The surface this binder covers is a largely hydrophobic helical stretch, bordered by strands and loops that bring polar and charged side chains. It belongs to a polyketide cyclase from unclassified Actinomycetota, possibly one domain of the full protein.

Target: MQSRASVFIDRPVHEVFAFVADLTNQPRWQTGVISATVVGGGPIGIGSRVRIASSYQGRSGESELEVTEFTPDDRIGFRTSSPVRGHGSYAVRADGAGTRVSVSGSVQLEGIASLAGGIAEKMVEREMTRSLERLKAILERRESSGS

Starting binder, a 94-residue minibinder: DSRRESIKGYLLLLALLEMAAEDLPPEERLEFFKENLEDIARKLKKVEDLPDEYKRRFEDLAEEIDEIDNPDEALRVFRDFIRRAEELAEEEES

Computed backbone of the complex, before any changes:
């Protein structure tokens, strides 16, 4: 199962990549994410581990992402193996003076939970789309920083 | 054991269904439940390691929700069902 979405953001590539590649920004644009913390601190790059705390309907969960790809102003890729195995990536590409952001990811459901596979795929795609619209709104607000 | 793992998978399935239903606009939520719950109930019958009580309760849930015309009520009924399923699972771990 693989889900994909993209959005156009009217901001320069470097600015957009800097925001999305800083995985500690996850709570600002990803639904349900409470915190995202780099294990051991420091800048994010290949091999970085990021602990994600999430909550949905009063149910708390934790997961850990490991960064597996990192190319400045191009893409960041990551995987998780607990509690559910999966991987994802964020990619950026110049589109005129702005940026096209693409997200992709997959989650490996096993056993009885796999009965929701197609449902989960559609849900993830909807969440990706909503998250990208929040990302766009956040990044495009910079013009209002004056009084 | 395989029974414990099946119950954990079942609870995850329920959580995924709730999350998907909540993500939908109310006008799509009833159709979502009605399209999916009966199909899932049929598939659950084939899972040998899941205790029959879980399968029976899910089938009853699917029938109950099929009679509901209010999307907020359907979601409330589904959430109550999840709580009861979690309570049953906790009893069986003791």
């Amino acid at each position: 199962m693989q889900s994909r979405a993209s959005v156009f953001i009217d901001r320069p590539v470097h600015e957009v990549f800097a925001f999305v590649a800083d995985l500690t920004n996850q709570p600002r644009w990803q639904t349900g994410v409470i915190s995202a913390t780099v294990v051991g601190g420091g800048p994010i790059g290949i091999g970085s581990r990021v602990r994600i705390a999430s909550s949905y309907q009063g149910r708390s969960g934790e997961s850990e992402l490991e960064v597996t790809e990192f190319t400045p102003d191009d893409r960041i890729g990551f995987r998780t193996s607990s509690p559910v195995r999966g991987h994802g990536s964020y990619a950026v590409r110049a589109d005129g003076a702005g940026t096209r952001v693409s997200v992709s990811g997959s989650v490996q459901l096993e056993g009885i939970a796999s009965l929701a596979g197609g449902i989960a795929e559609k849900m993830v795609e909807r969440e990706m789309t909503r998250s990208l619209e929040r990302l766009k709104a956040i990044l495009e607000r910079r013009e209002s920083s004056g009084s | 054991d395989s029974r414990r793992e099946s119950i954990k998978g079942y609870l995850l399935l329920l959580a995924l269904l709730e999350m998907a239903a909540e993500d939908l606009p109310p006008e799509e939520r009833l159709e979502f439940f009605k399209e999916n719950l009966e199909d899932i109930a049929r598939k659950l019958k084939k899972v040998e390691d899941l205790p029959d009580e879980y399968k029976r309760r899910f089938e009853d849930l699917a029938e109950e929700i099929d009679e509901i015309d209010n999307p907020d009520e359907a979601l409330r009924v589904f959430r109550d069902f999840i709580r009861r399923a979690e309570e049953l699972a906790e009893e069986e771990e003791s």

Nothing here is measured in a laboratory: structures and binding effects alike are computed predictions. Every mutation is in the binder, and each variant is built from and compared with the current lead, initially the starting binder.

Problem. In the binder's first helix, Y10 rests on target I112, and L13 on target I112, L115 and A116. Is Y10L/L13E predicted to make the binder stickier?

Solution. No, far less sticky. No reliable bound structure emerges. Burying glutamate's charge against hydrophobic side chains is a likely cost, though Y10L may contribute.

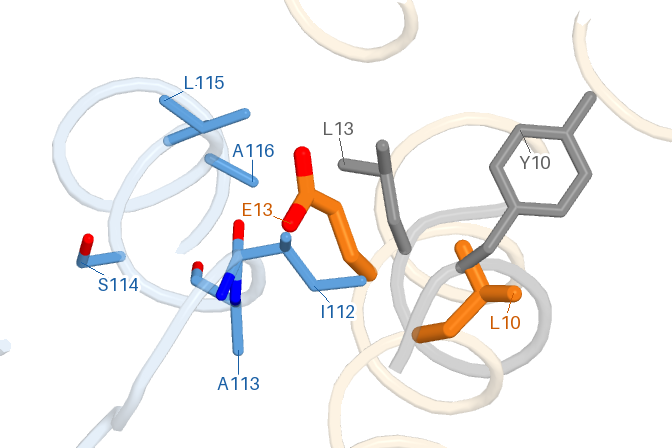
L13E and Y10L near target I112, L115 and A116, with old side chains gray, new ones orange and target residues blue. Only one of the repeated predictions is pictured each time, with dashes for its possible hydrogen bonds; the discussion ignores those that don't recur across predictions.

Problem. K43 and L44, in the second helix, both lean on target L115. Does K43L/L44F give better predicted affinity than the current lead?

Solution. No, much poorer. Both still meet L115, and F44 reaches target I112, but binder Y10 loses its hold there. The ring may crowd an already occupied patch.

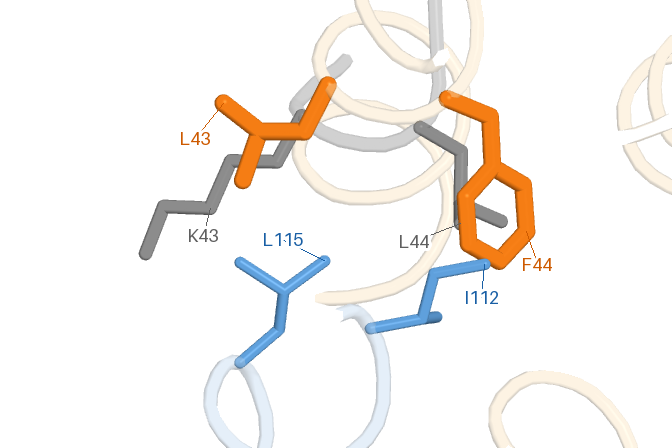
L44F and K43L beside target I112 and L115.

Problem. First-helix L12 sits against target A113, and L16 against target L109 and A116. How does L12F/L16A alter the modelled interaction?

Solution. It is greatly diminished. F12 spreads across target L109, A113 and A116, while A16 only grazes the surface. Alanine probably leaves a gap that the nearby ring cannot make up for.

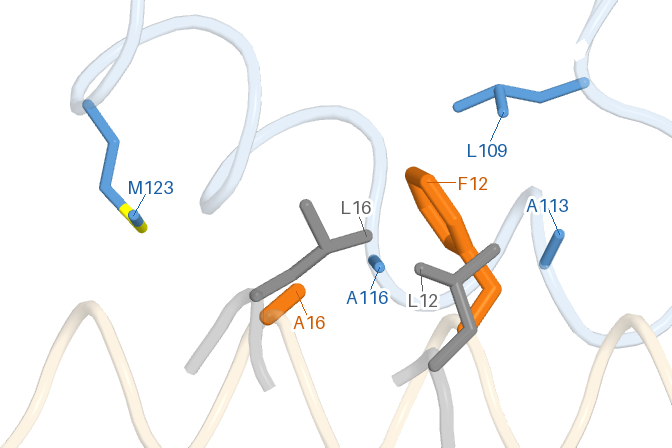
L16A and L12F with target L109, A113, A116 and M123.

Problem. G9 skims target I112 and A113, Y10 rests on I112, M19 lies against target Y56 and M123, and E22 hydrogen-bonds to target Q57. Is G9Y/Y10I/M19D/E22Q predicted to bind worse than the current lead?

Solution. Yes, far worse, with no dependable pose. Tyrosine may not fit where glycine sat, and aspartate puts charge on a greasy contact, but the causes cannot be separated.

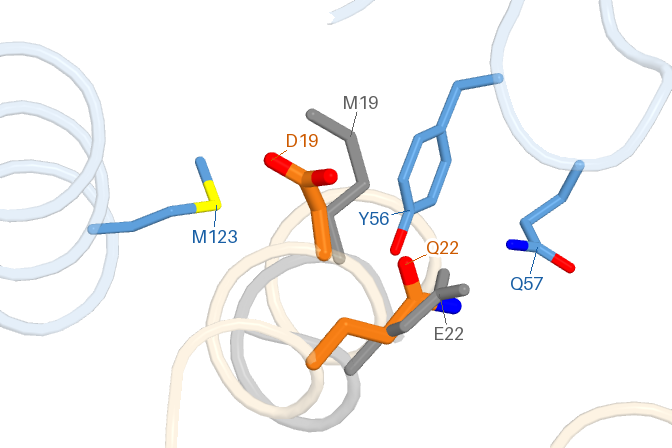
M19D and E22Q, laid onto the earlier design's pose, near target Y56, Q57 and M123.

Problem. A20 brushes target I119, M123 and R126, E22 bonds to target Q57, and K43 and L44 contact target L115. Does A20L/E22L/K43L/L44Q make a stickier binder in the prediction?

Solution. No, a much less sticky one. L20 settles on target I119, A120 and M123, but L22 cannot hydrogen-bond and Q44 leaves L115. Binder L13, L16 and M19 also lose contacts, suggesting that added bulk displaces the helix.

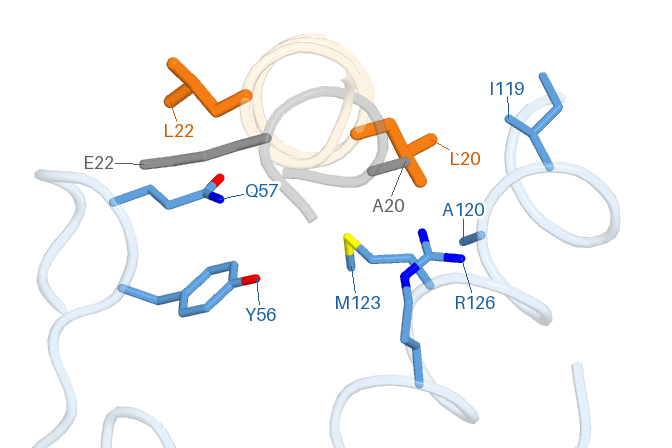
A20L and E22L among target Q57, I119, A120 and M123.

Problem. Near A20 and the Q57-bonded E22, binder D23 forms a salt bridge with target R130, while second-helix N36 touches target I119. Does A20V/E22D/D23S/N36D improve on the current lead's predicted affinity?

Solution. No, affinity is poorer. V20 gains packing, D22 bonds to target Y56 and Q57, and D36 stays on I119. S23, however, gives up the salt bridge, which may outweigh those gains.

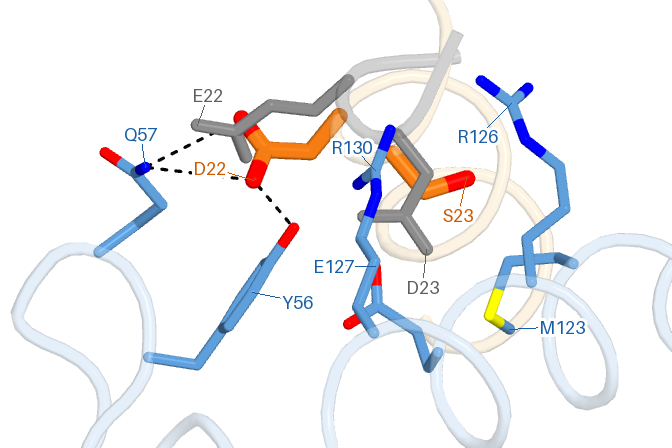
D23S and E22D facing target Y56, Q57, R126 and R130.

Problem. First-helix A15 scarcely reaches target R59, and E22 hydrogen-bonds to target Q57. What does A15E/E22N do to the computed interaction?

Solution. The interaction is enhanced, and this variant becomes the current lead. E15 joins binder E18 in pairing with R59, while the shorter, neutral N22 keeps the Q57 bond. Binder M19 adds packing on R59 and a backbone hydrogen bond to Q57. Better charge pairing and a closer fit are plausible reasons, though neither mutation is tested alone.

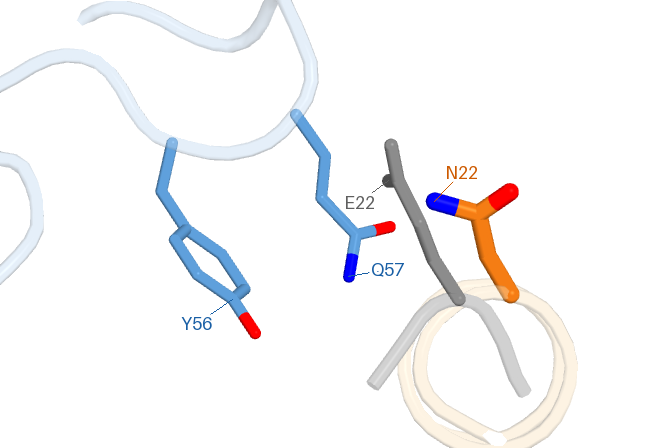
E22N beside target Y56 and Q57.

Problem. S6 and G9 lie lightly by target I112, L16 presses on target L109 and A116, and second-helix R42 has no lasting target contact. Is S6A/G9S/L16I/R42E worse at binding in the model?

Solution. No, it is better, and becomes the current lead with A15E/E22N retained. S9 hydrogen-bonds to the target backbone at E110, I112 and A113, and I16 extends its packing to target A120. A6 and E42 add no contacts. Serine probably satisfies exposed backbone groups where the target helix begins, while isoleucine may fit more snugly.

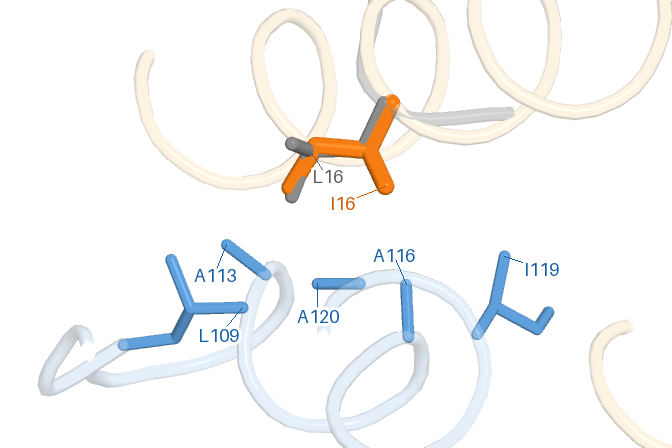
L16I against target L109, A116 and A120.

Problem. M19 now nestles among target Y56, Q57, R59 and M123, and N22 bonds to Q57. Second-helix F32 and L44 cover target I119 and L115, respectively. Is M19Q/N22Q/F32M/L44Y expected to be stickier?

Solution. No, far less sticky. Q22 keeps its bond, but Q19 loses Q57 and R59, and M32 and Y44 hardly meet their partners. Thinner packing across both helices is the likely explanation.

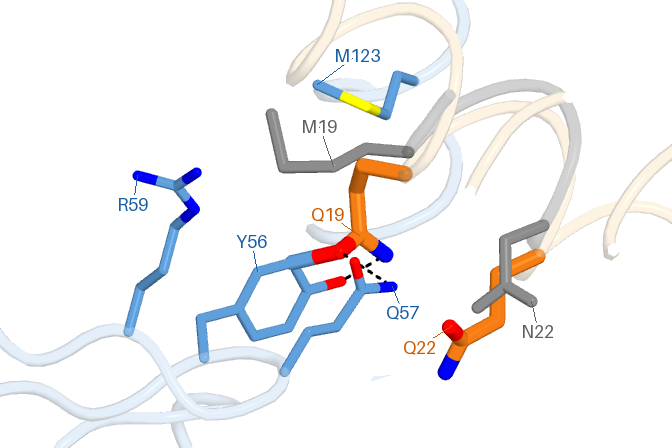
M19Q and N22Q with target Y56, Q57, R59 and M123.

Problem. S9 bonds to the target backbone, and L13 covers target I112, L115 and A116. Loop residue L24 grazes target R126, and second-helix I40 grazes L115. Does S9G/L13E/L24K/I40L offer better predicted affinity?

Solution. No, far poorer, and no convincing complex forms. Glycine removes the bonding hydroxyl, and L13E again accompanies a lost pose, consistent with this patch rejecting charge.

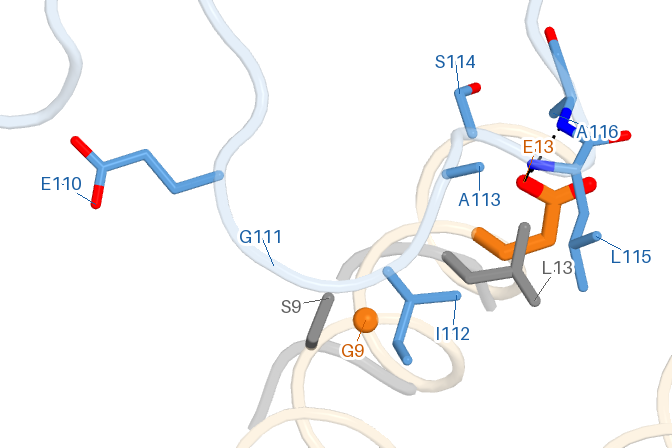
L13E and S9G along target residues E110 to A116.

Problem. L13 occupies that hydrophobic patch, whereas second-helix E38 makes no steady target contact. How does L13F/E38L change the predicted interaction?

Solution. It is sharply diminished. F13 keeps leucine's partners and adds target A113, and L38 stays off the interface. The contacts do not explain the drop.

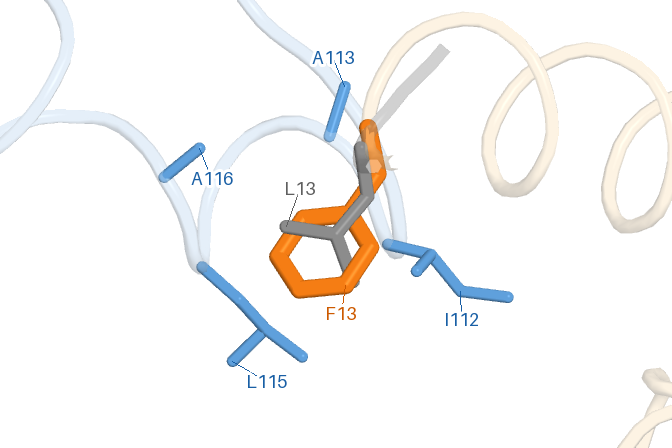
L13F over target I112, A113, L115 and A116.

Problem. E15 and E18 pair with target R59, L17 brushes target I119, and D23 bridges to target R126 and R130. Is E15Q/L17Y/E18Q/D23W a worse predicted binder than the current lead?

Solution. Yes, worse. Y17 packs against target A116 and I119, and W23 against target M123 and R126, but the salt bridges vanish. Aromatic packing apparently does not replace charge pairing here.

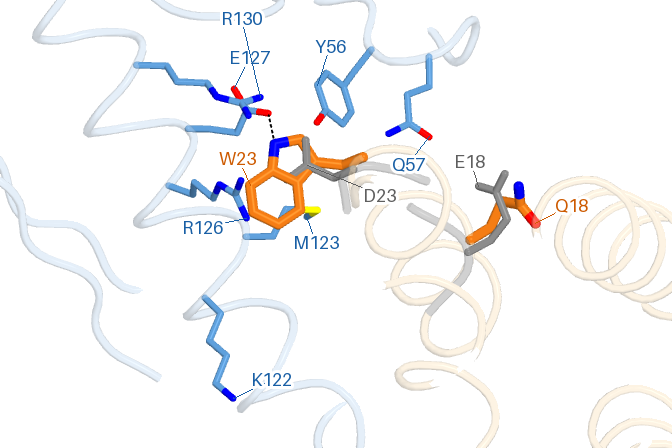
D23W and E18Q near target Q57, M123, R126 and R130.

Problem. E15 and E18 engage target R59, N36 touches target I119, and loop residue L50 touches target I112. Does E15S/E18L/N36D/L50F make the modelled binder stickier?

Solution. No, less sticky. D36 and F50 keep their partners, but S15 offers R59 only a hydrogen bond, L18 hardly reaches it, and binder M19 lets go of target Q57. Losing the acids around R59 again looks costly.

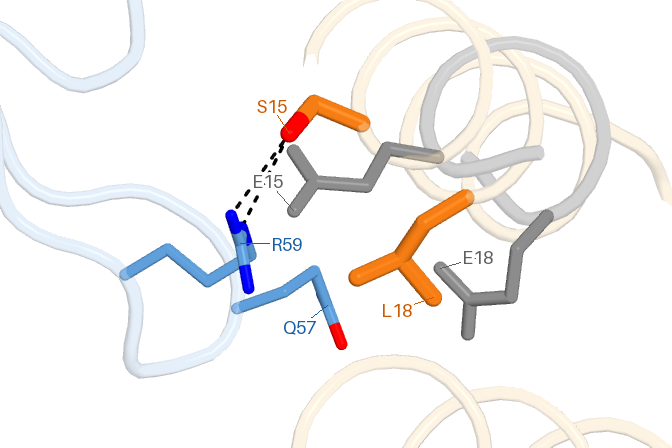
E18L and E15S beside target Q57 and R59.

Problem. L13 lies on target I112, L115 and A116, and I40 only just reaches L115. Does L13F/I40L have better computed affinity than the current lead?

Solution. No, about equal, so the lead stays. F13 holds the same partners, L40 packs against L115, and binder L17, D23 and L24 gain packing. Phenylalanine seems tolerable in this setting, but extra contacts bring no clear gain.

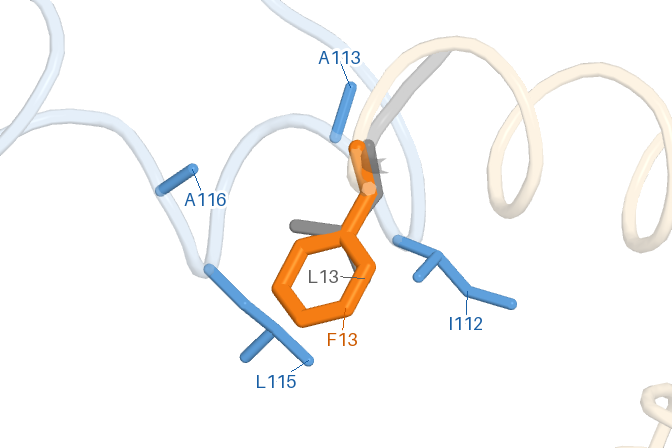
L13F with target I112, A113, L115 and A116.

Problem. L13 and L50 both contact target I112, E15 pairs with target R59, and N36 meets target I119. What is the predicted effect of L13Y/E15R/N36I/L50A on the interaction?

Solution. It is greatly diminished, leaving no trustworthy pose. R15 would plausibly repel R59, tyrosine brings a hydroxyl to a nonpolar patch, and alanine would cover less of I112. Any of these could contribute.

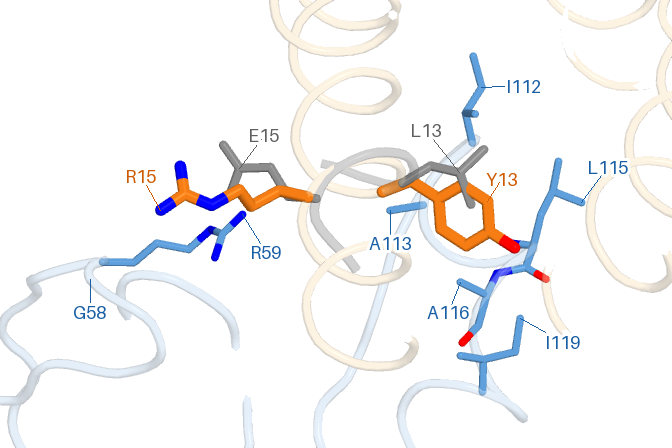
L13Y and E15R, laid onto the earlier design's pose, near target R59, I112, L115 and A116.

Problem. A6 skims target I112, S9 bonds to the nearby target backbone, N22 bonds to target Q57, and D23 pairs with target R126 and R130. Is A6E/S9A/N22E/D23Q expected to bind worse?

Solution. Yes, worse. E6 and Q23 bond to the target backbone at I112 and M123, respectively, and E22 turns to R130. Yet A9 lacks serine's bonds, and binder N22's link to Q57 goes, along with M19's. The new polar contacts appear to be an inadequate exchange.

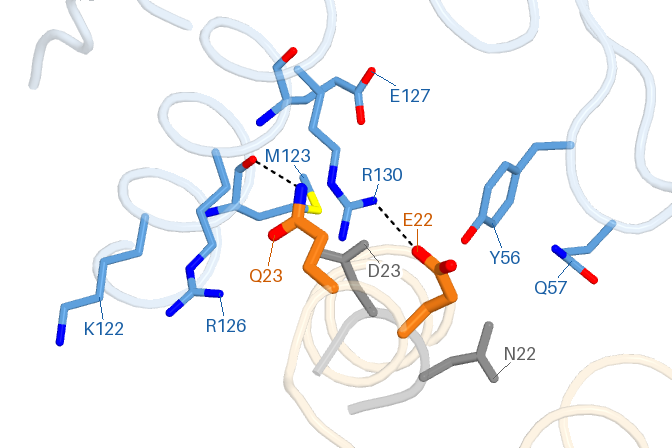
D23Q and N22E among target Q57, M123, R126 and R130.

Problem. L13 covers target I112, L115 and A116, while L17 lightly touches target I119. Is L13F/L17I stickier in the prediction?

Solution. No, less sticky. F13 adds target A113 and I17 packs on I119, but binder L44 loses L115. The ring may nudge the second helix away, although the same ring causes no such loss alongside E38L or I40L.

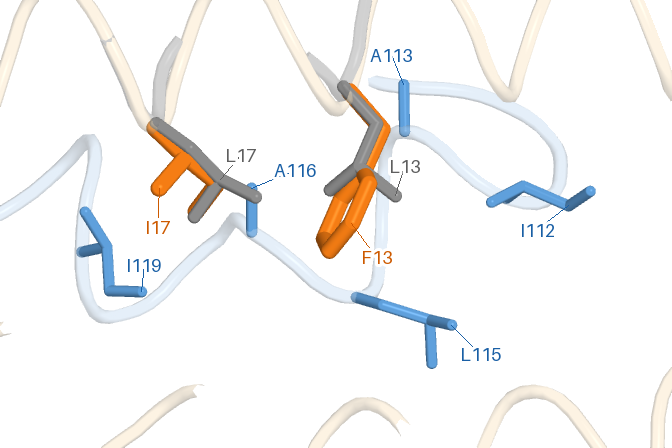
L13F and L17I against target I112, L115, A116 and I119.

Problem. L13 sits on the same patch, and fourth-helix L88 has no regular target contact. Does L13F/L88K yield better predicted affinity than the current lead?

Solution. No, poorer. F13 again adds target A113 and K88 stays clear of the target, while binder N36 and L44 slip off target I119 and L115. Lysine might disturb the binder's own packing. L13F is never tested alone, but no variant carrying it improves on leucine.

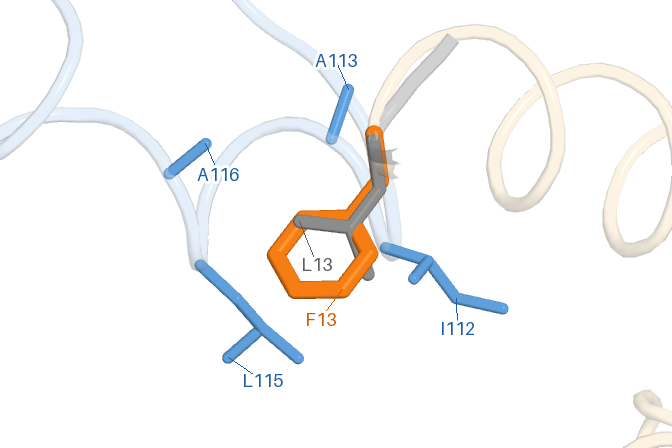
L13F facing target I112, A113, L115 and A116.

The best design overall carries S6A/G9S/A15E/L16I/E22N/R42E. It is predicted to bind better than the starting binder, with a confidently modelled interface.

Final binder: DSRREAIKSYLLLLEILEMAANDLPPEERLEFFKENLEDIAEKLKKVEDLPDEYKRRFEDLAEEIDEIDNPDEALRVFRDFIRRAEELAEEEES

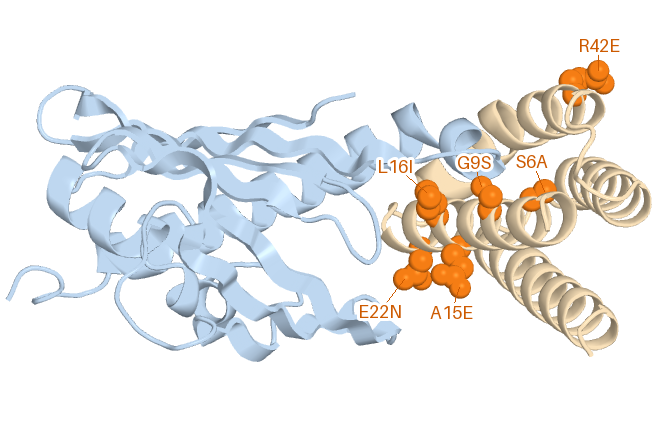
The whole final complex, with the target pale blue, the binder pale orange and side chains that differ from the start as orange spheres.

For this target, the predictions favor a fitted hydrophobic center with polar anchors at its edges, though grouped mutations leave each position's share uncertain. Binder L13 and I16 supply medium-sized aliphatic side chains for target L109, I112, L115, A116 and A120, supported by binder Y10, L12, K43, L44, V47 and L50. Binder F32 and N36 cover target I119, and M19 fits among target Y56, Q57, R59 and M123.

At the edges, they favor a small hydrogen-bonding serine at binder position 9 for the target backbone, acids at 15 and 18 for target R59, asparagine at 22 for target Q57, and aspartate at 23 for target R126 and R130. They argue against charge at binder positions 13 and 19, shrinking 16 to alanine, replacing L44 with aromatic or polar residues, and trading salt bridges for bulk. Additional contacts alone are no assurance of better predicted binding.